# Side-chain edits in a minibinder against a fumarylacetoacetase-like protein

The starting design is a helical minibinder of 88 residues that lays its first helix across the target, a fumarylacetoacetase-like C-terminal domain-containing protein from Pseudomonadota. All structures and effects on binding described here are computed, not measured.

Target sequence: MNHLFAPEAPVSLTIHGSDQTFPVRRVYCVGRNYAAHAREMGFDPEREPPFFFCKPADAVVPVAAGSTLELAYPSQTGNYHYEIELVAAIGKGGCDIPLEQAEEHVWGYAVGLDMTRRDLQMRMREMGRPWEIGKAFDRSAPIGPLYPASQVGHPRHAAISLQVDGEDRQRSDIDQLIWSVAETVSYLSRFFELRPGDLVFTGTPEGVGAVERGERMLGAIDGLGELSVRVV

Starting design: PSEEQEEFFYEALDIAQDYAPALVEERAEAREAGDEEKLRKVEREFEEMLEKTREYFAKKGKEKGSPEDYRELAEEAVARLRAVWDAN

Predicted starting complex, target first:
Amino acid sequence: MNHLFAPEAPVSLTIHGSDQTFPVRRVYCVGRNYAAHAREMGFDPEREPPFFFCKPADAVVPVAAGSTLELAYPSQTGNYHYEIELVAAIGKGGCDIPLEQAEEHVWGYAVGLDMTRRDLQMRMREMGRPWEIGKAFDRSAPIGPLYPASQVGHPRHAAISLQVDGEDRQRSDIDQLIWSVAETVSYLSRFFELRPGDLVFTGTPEGVGAVERGERMLGAIDGLGELSVRVV
Amino acid sequence: PSEEQEEFFYEALDIAQDYAPALVEERAEAREAGDEEKLRKVEREFEEMLEKTREYFAKKGKEKGSPEDYRELAEEAVARLRAVWDAN
Repeated sequence: MNHLFAPEAPVSLTIHGSDQTFPVRRVYCVGRNYAAHAREMGFDPEREPPFFFCKPADAVVPVAAGSTLELAYPSQTGNYHYEIELVAAIGKGGCDIPLEQAEEHVWGYAVGLDMTRRDLQMRMREMGRPWEIGKAFDRSAPIGPLYPASQVGHPRHAAISLQVDGEDRQRSDIDQLIWSVAETVSYLSRFFELRPGDLVFTGTPEGVGAVERGERMLGAIDGLGELSVRVV
Repeated sequence: PSEEQEEFFYEALDIAQDYAPALVEERAEAREAGDEEKLRKVEREFEEMLEKTREYFAKKGKEKGSPEDYRELAEEAVARLRAVWDAN
């Protein structure tokens, strides 16, 4: 087959402790998967359960251990937000995956950032329109090294945090997820056929906010290293 | 508003906006079914949601020593939520 132009290789994550890489197929994201702020506002998180959206695979920017990604402030926004998230990587595909089998489909975990053009996302939301210009833009998914589950297990408790220029902005634990990783994988597989290479951003805790040119974000999840990004 | 106030506003509004469309849909269902008791309940729940939003901003304003600023932000948030409600 002769393509009009050479296809690009898939974006691939580095793997902790290996010279292999993890090729990214699809990126699924979970919104509203931490409940603390909704409960503080007096809302019932069960009334509006978590929901799914997507980013394109080529929005992923792999960040090697010990490196700092320089990430250009994107166009068309005045309100560029961080969202620190646990990312689960699918190694075994399936559909209609029973909850009790869901963990065996997850090959590994990483620290990720669900970068958001908040003003665009909110405008689209208010109009009842899809959020792609706010969520699915170029370089909107920096992700650190992937840690194999054979090395780190399937963590159910781990501190998750983000600092901007050394000041804490987000700090929580993944045990606060409304849908666990296993539940997320199980529910997602009802709507999509999952395959090796799929990533799942599992949601962000409270403390989302703006980042400015020149500031450095340092995200971390216990046992999964750090993700360092400077906005330029 | 300050950067801190703006970040609080957007985070709080984002959460509240998840709940307004659900109530709009429940109101539409109650109207279609002719269920007057459910319609009154949903309308009351919407007004309660607005009041909870105001209370959340007021609590933050007290904590930060800026009650008037946060009251103004609360009314902006409430206005956006009500616009969704009134458009449907």

Along helix 1, binder Glu11 hydrogen-bonds to target His37 and Gly207, binder Ile15 nestles among target His37, Ala38, Met41 and Phe43, and binder Asp18 pairs with target Arg32 and Arg125. Helix 2 flanks the target stretch from Glu40 to Arg47, while helix 3 reaches target Glu126.

Each trial edits the working design, meaning the best binder so far.

## Trial 1: E7N

Binder Glu7, in helix 1, rests against Gly209 in a target loop. With asparagine here, predicted affinity increases greatly. Asn7 keeps that contact and adds a hydrogen bond to the backbone of target Ala210, probably because the shorter side chain places its polar group at a suitable distance. E7N enters the working design.

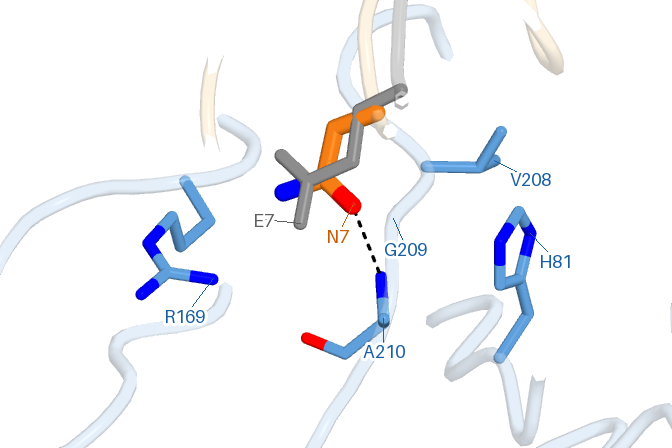
E7N near target Gly209 and Ala210, with the old side chain gray, the new one orange and target residues blue. The close-ups each come from a single predicted structure, whose polar contacts are dashed; the text follows the consensus of the predictions, so the two can differ.

## Trial 2: Y56K and R80Y

Binder Tyr56, in helix 2, hydrogen-bonds to target His37 and touches Glu40 and Met41; binder Arg80, in helix 3, forms a salt bridge with target Glu126. The pair is predicted to be very harmful and is dropped. The variant cannot be placed reliably on the target, so either lost ring packing or lost charge pairing could be responsible.

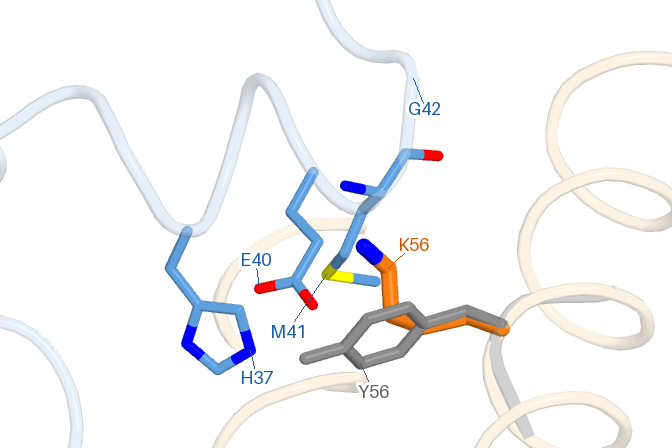
Y56K overlaid on the earlier design's pose, near target His37, Glu40 and Met41.

## Trial 3: E45D

Binder Glu45, in helix 2, forms a salt bridge with target Arg47. The aspartate variant is expected to be a much weaker binder, so Glu45 stays. Asp45 still makes the bridge, and the contacts do not explain the loss.

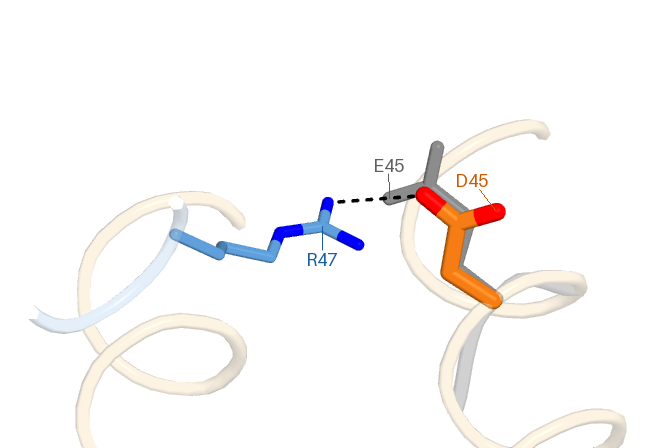
E45D beside target Arg47.

## Trial 4: Q17L and Y56H

Binder Gln17 lies against target Arg125 and hydrogen-bonds to Glu126, while binder Tyr56 meets target His37, Glu40 and Met41. Together the edits are predicted to be helpful, and both are kept. Leu17 spans target Met122, Arg125 and Glu126, with a hydrogen bond from its backbone to that arginine. Binder His56 retains the tyrosine's partners. Added nonpolar packing is a plausible cause, though neither edit is tested alone.

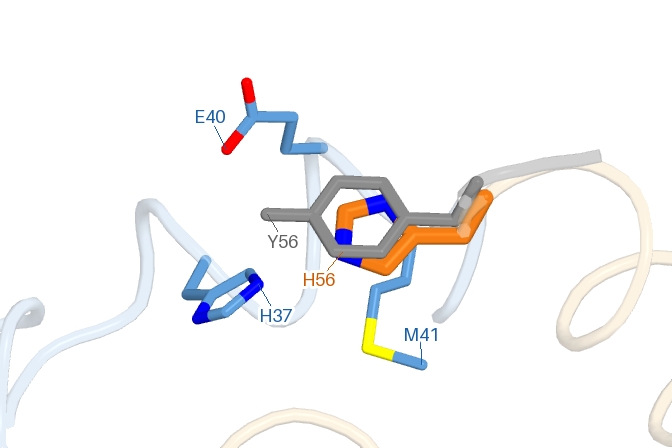
Y56H among target His37, Glu40 and Met41.

## Trial 5: E45Q

This edit removes the charge that binder Glu45 offers target Arg47. It is predicted to be harmless, but is not adopted. Gln45 hardly reaches the arginine, which suggests that the salt bridge is dispensable. Given the aspartate result, length or helix preference may matter more than charge.

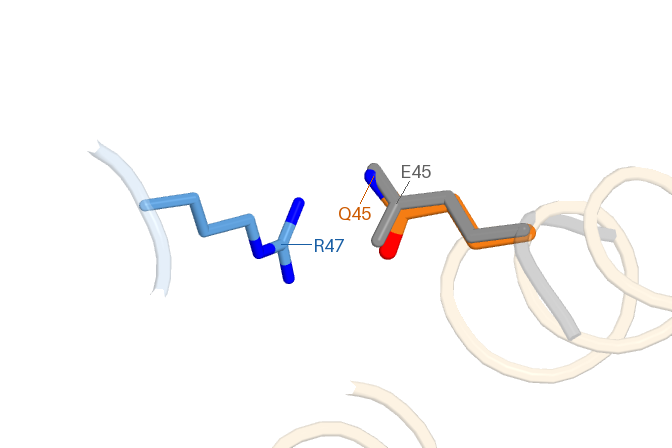
E45Q beside target Arg47.

## Trial 6: D18Q and A22N

Binder Asp18 bridges target Arg32 and Arg125, and binder Ala22 touches target Glu48. Predicted affinity decreases sharply, and neither edit is kept. No trustworthy bound arrangement emerges. Removing a negative charge between arginines is a likely cost, but A22N may contribute.

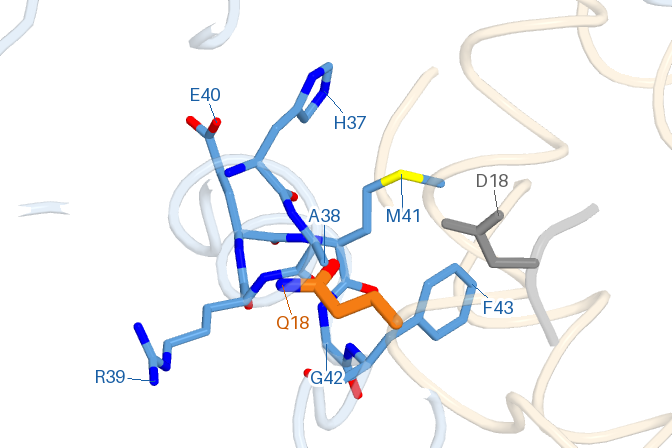
D18Q overlaid on the earlier design's pose, with target His37 through Phe43.

## Trial 7: L13N and K52F

Binder Leu13 contacts target Met122; binder Lys52 lies along target Gly42 and Phe43, hydrogen-bonding to the glycine backbone. This variant is expected to be a far weaker binder and is set aside. Its placement is uncertain. Leucine's nonpolar contact or lysine's hydrogen bond may be what it lacks.

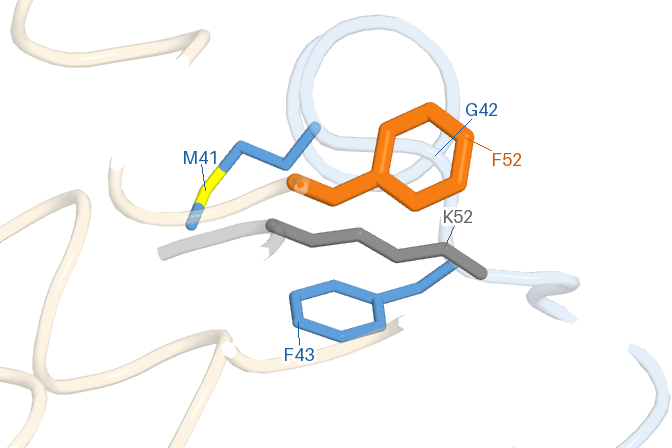
K52F near target Met41, Gly42 and Phe43.

## Trial 8: I15P

Binder Ile15 sits among target Arg32, His37, Ala38, Met41 and Phe43. Proline is predicted to be very harmful, so isoleucine stays. Pro15 keeps most of the packing, but binder Glu11, Leu17 and Tyr19 lose their earlier hydrogen bonds as others form. Proline lacks a backbone amide hydrogen and probably distorts helix 1.

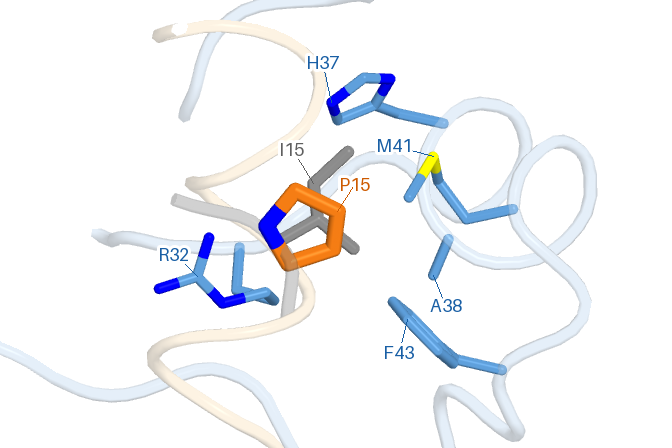
I15P among target Arg32, His37, Ala38, Met41 and Phe43.

## Trial 9: D14S and P21W

Binder Asp14 forms salt bridges with target Arg32 and Arg125 and touches Met122, whereas binder Pro21 has no lasting target contact. Predicted affinity increases, and both edits join the working design. Ser14 trades the bridges for a side-chain hydrogen bond to target Arg125. Trp21 hydrogen-bonds to that arginine's backbone and covers target Gly128. The wider footprint may explain the gain, although the two contributions cannot be separated.

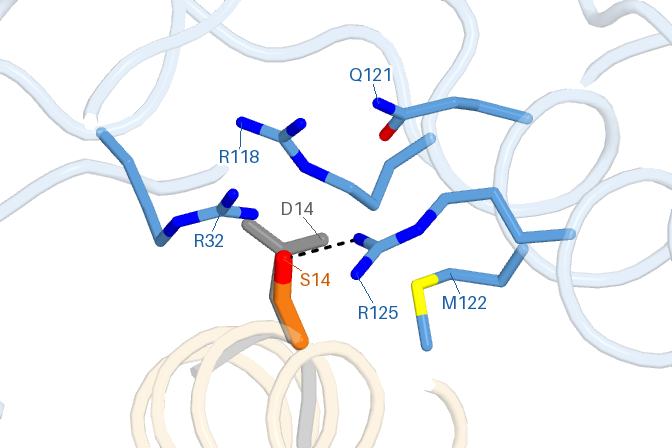
D14S near target Arg32, Met122 and Arg125.

## Trial 10: N7D and A12V

Binder Asn7 hydrogen-bonds to the backbone of target Ala210, and binder Ala12 touches target Met41. Predicted affinity holds steady, and the working design is unchanged. Asp7 and Val12 preserve those contacts, consistent with position 7 needing a short polar group, charged or not.

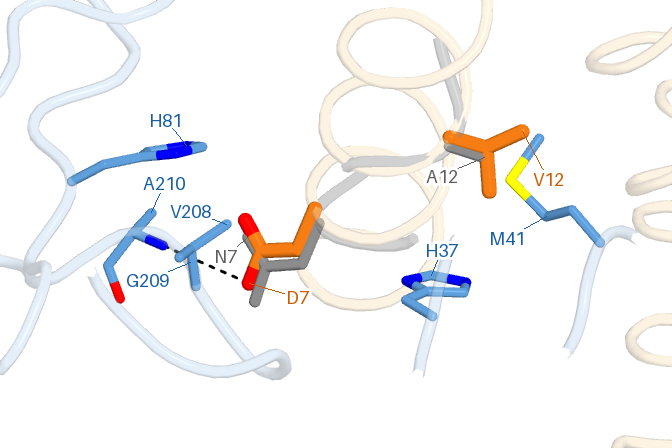
N7D and A12V with target Met41, Gly209 and Ala210.

## Trial 11: Y19F and H56S

Binder Tyr19 lies against target Phe43, Asp44 and Glu48 and hydrogen-bonds to the Asp44 backbone; binder His56 hydrogen-bonds to target His37. The combination is predicted to be harmless, though it is not carried forward. Both bonds disappear, yet Phe19 keeps the ring packing and Ser56 still touches target Met41. At position 19, the ring seems to matter more than the hydroxyl.

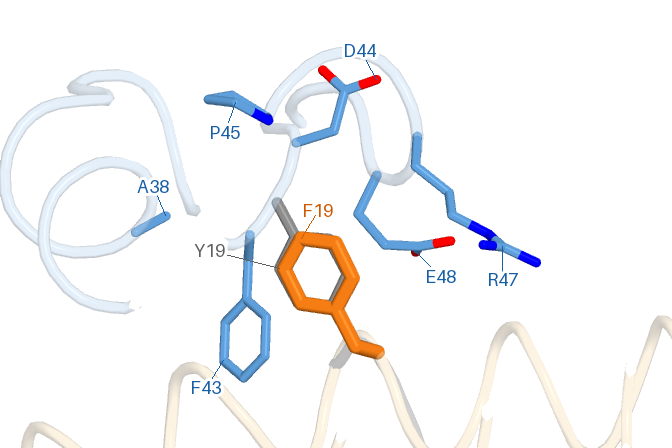
Y19F near target Phe43, Asp44, Arg47 and Glu48.

## Trial 12: N7L

Leucine replaces binder Asn7, which touches target Gly209 and bonds to the Ala210 backbone. Predicted affinity decreases steeply, so Asn7 remains. Leu7 touches both target residues, but its side chain cannot hydrogen-bond. Packing alone apparently does not satisfy this loop.

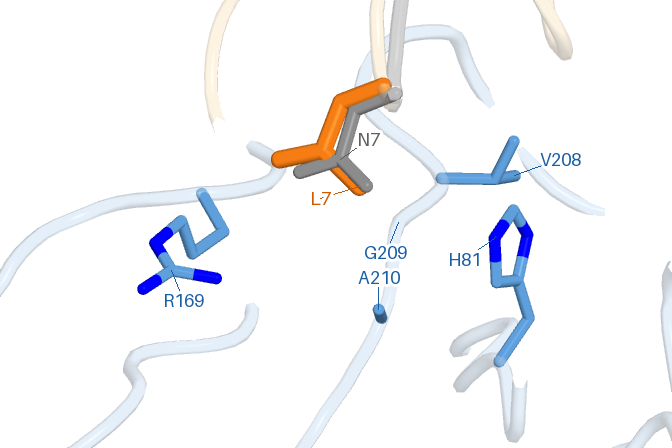
N7L near target Val208, Gly209 and Ala210.

## Trial 13: A12M and V84D

Binder Ala12 touches target Met41, and binder Val84, in helix 3, rests on target Glu126. The result is expected to be a much weaker binder and is discarded. Met12 additionally reaches target His37, Asp84 scarcely meets the glutamate, and hydrogen bonds along helix 1 are lost or rearranged. Crowding at position 12 and charge repulsion at 84 are both possible causes.

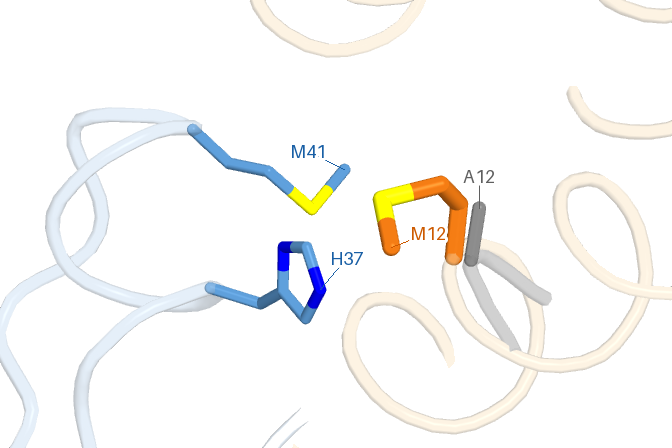
A12M beside target His37 and Met41.

## Trial 14: E6M and A22K

Binder Glu6 only grazes target Asn79, while binder Ala22 contacts target Glu48. Predicted affinity is essentially unchanged, and neither edit is retained. Met6 finds no stable partner, and Lys22 touches the glutamate without forming a salt bridge. Both positions appear peripheral.

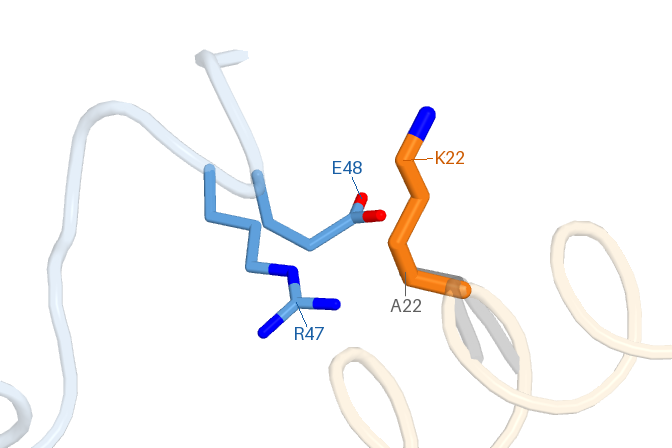
A22K beside target Arg47 and Glu48.

## Trial 15: I15P

With Ser14 and Trp21 now in the binder, its Ile15 contacts target His37, Ala38, Met41 and Phe43. Proline is again predicted to be harmful, though less severely, and is rejected. Pro15 loses target Ala38 and Phe43, and binder Tyr19 loses its bond to target Asp44. Helix distortion and reduced packing are the likely costs.

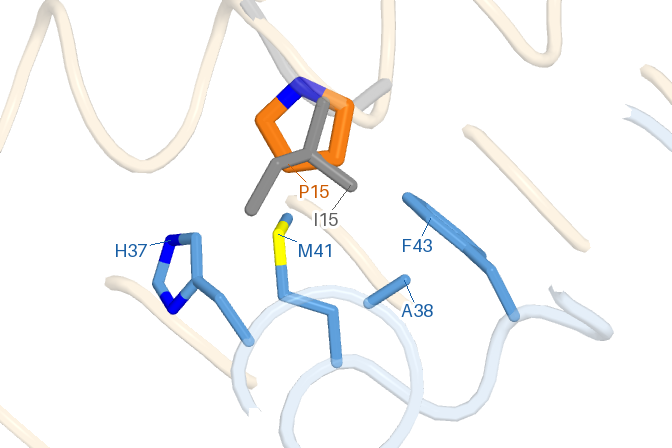
I15P among target His37, Ala38, Met41 and Phe43.

## Trial 16: N7L and E45V

Binder Asn7 bonds to the backbone of target Ala210, and binder Glu45 pairs with target Arg47. A large decrease in predicted affinity leaves the working design as it is. Leu7 touches only target Gly209, and Val45 makes little contact with the arginine. N7L alone could account for this, so valine's effect is unresolved.

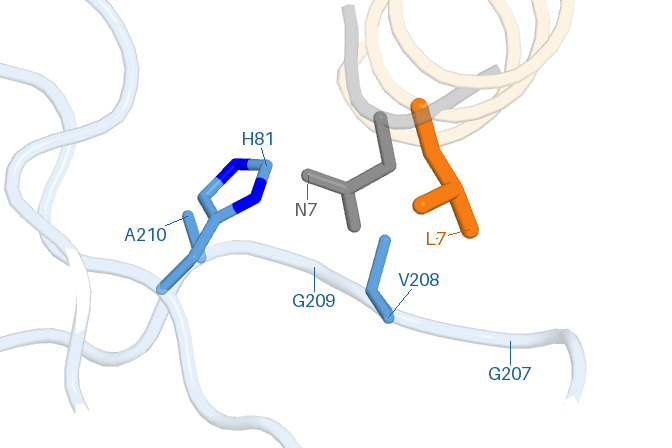
N7L near target His81, Gly209 and Ala210.

## Trial 17: Y19L and M49Y

Binder Tyr19 and Met49 both lean on target Phe43, with the tyrosine also meeting target Asp44 and Glu48. This variant is expected to be a weaker binder and is not kept. Leu19 and Tyr49 merely brush the target around Met41, and binder Ile15 also loses target Phe43. The pair seems to undo the nonpolar cluster around that ring.

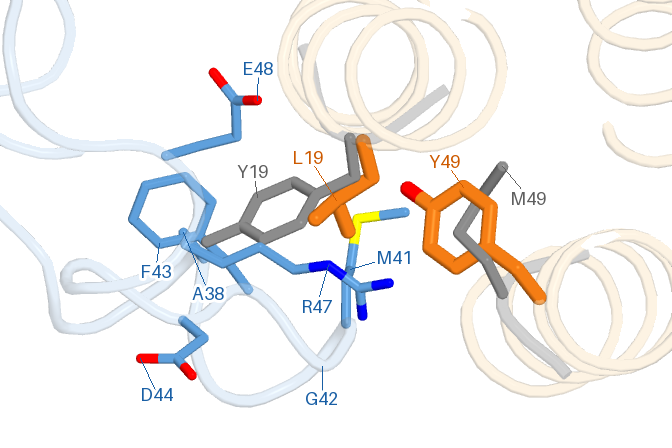
Y19L and M49Y with target Met41, Gly42, Phe43 and Asp44.

## The final design

The best design comes from trial 9 and carries E7N, D14S, Q17L, P21W and Y56H. It is expected to be a much stronger binder than the start, and its interface is modelled with confidence.

Final design: PSEEQENFFYEALSIALDYAWALVEERAEAREAGDEEKLRKVEREFEEMLEKTREHFAKKGKEKGSPEDYRELAEEAVARLRAVWDAN

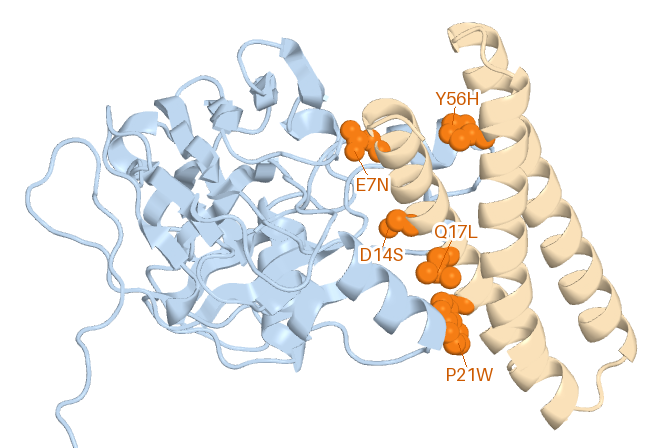
The final complex, with the target pale blue, the binder pale orange and side chains that differ from the start as orange spheres.

## What this target wants from a binder

The predictions favor an intact first helix carrying most of the interface. The clearest preferences are a short polar residue at binder position 7, bonding to the backbone of target Ala210, and isoleucine over proline at 15. Binder Glu11, never edited, bonds to target His37 and Gly207 in the final model.

Paired edits give softer guidance. Around target Phe43, they favor an aromatic residue at binder position 19 alongside Met49 and Lys52. Against target Met122, they favor leucines at binder positions 13 and 17. Near target Arg125, they favor an acidic residue at binder position 18, with serine at 14 and tryptophan at 21. Binder positions 6, 22 and 56 accept some variation, and 45 takes glutamate or glutamine.

The edits to avoid, by these predictions, are N7L, I15P and E45D. Combinations that dismantle the packing around target Phe43, neutralize binder Asp18 or put an acid beside target Glu126 also deserve caution.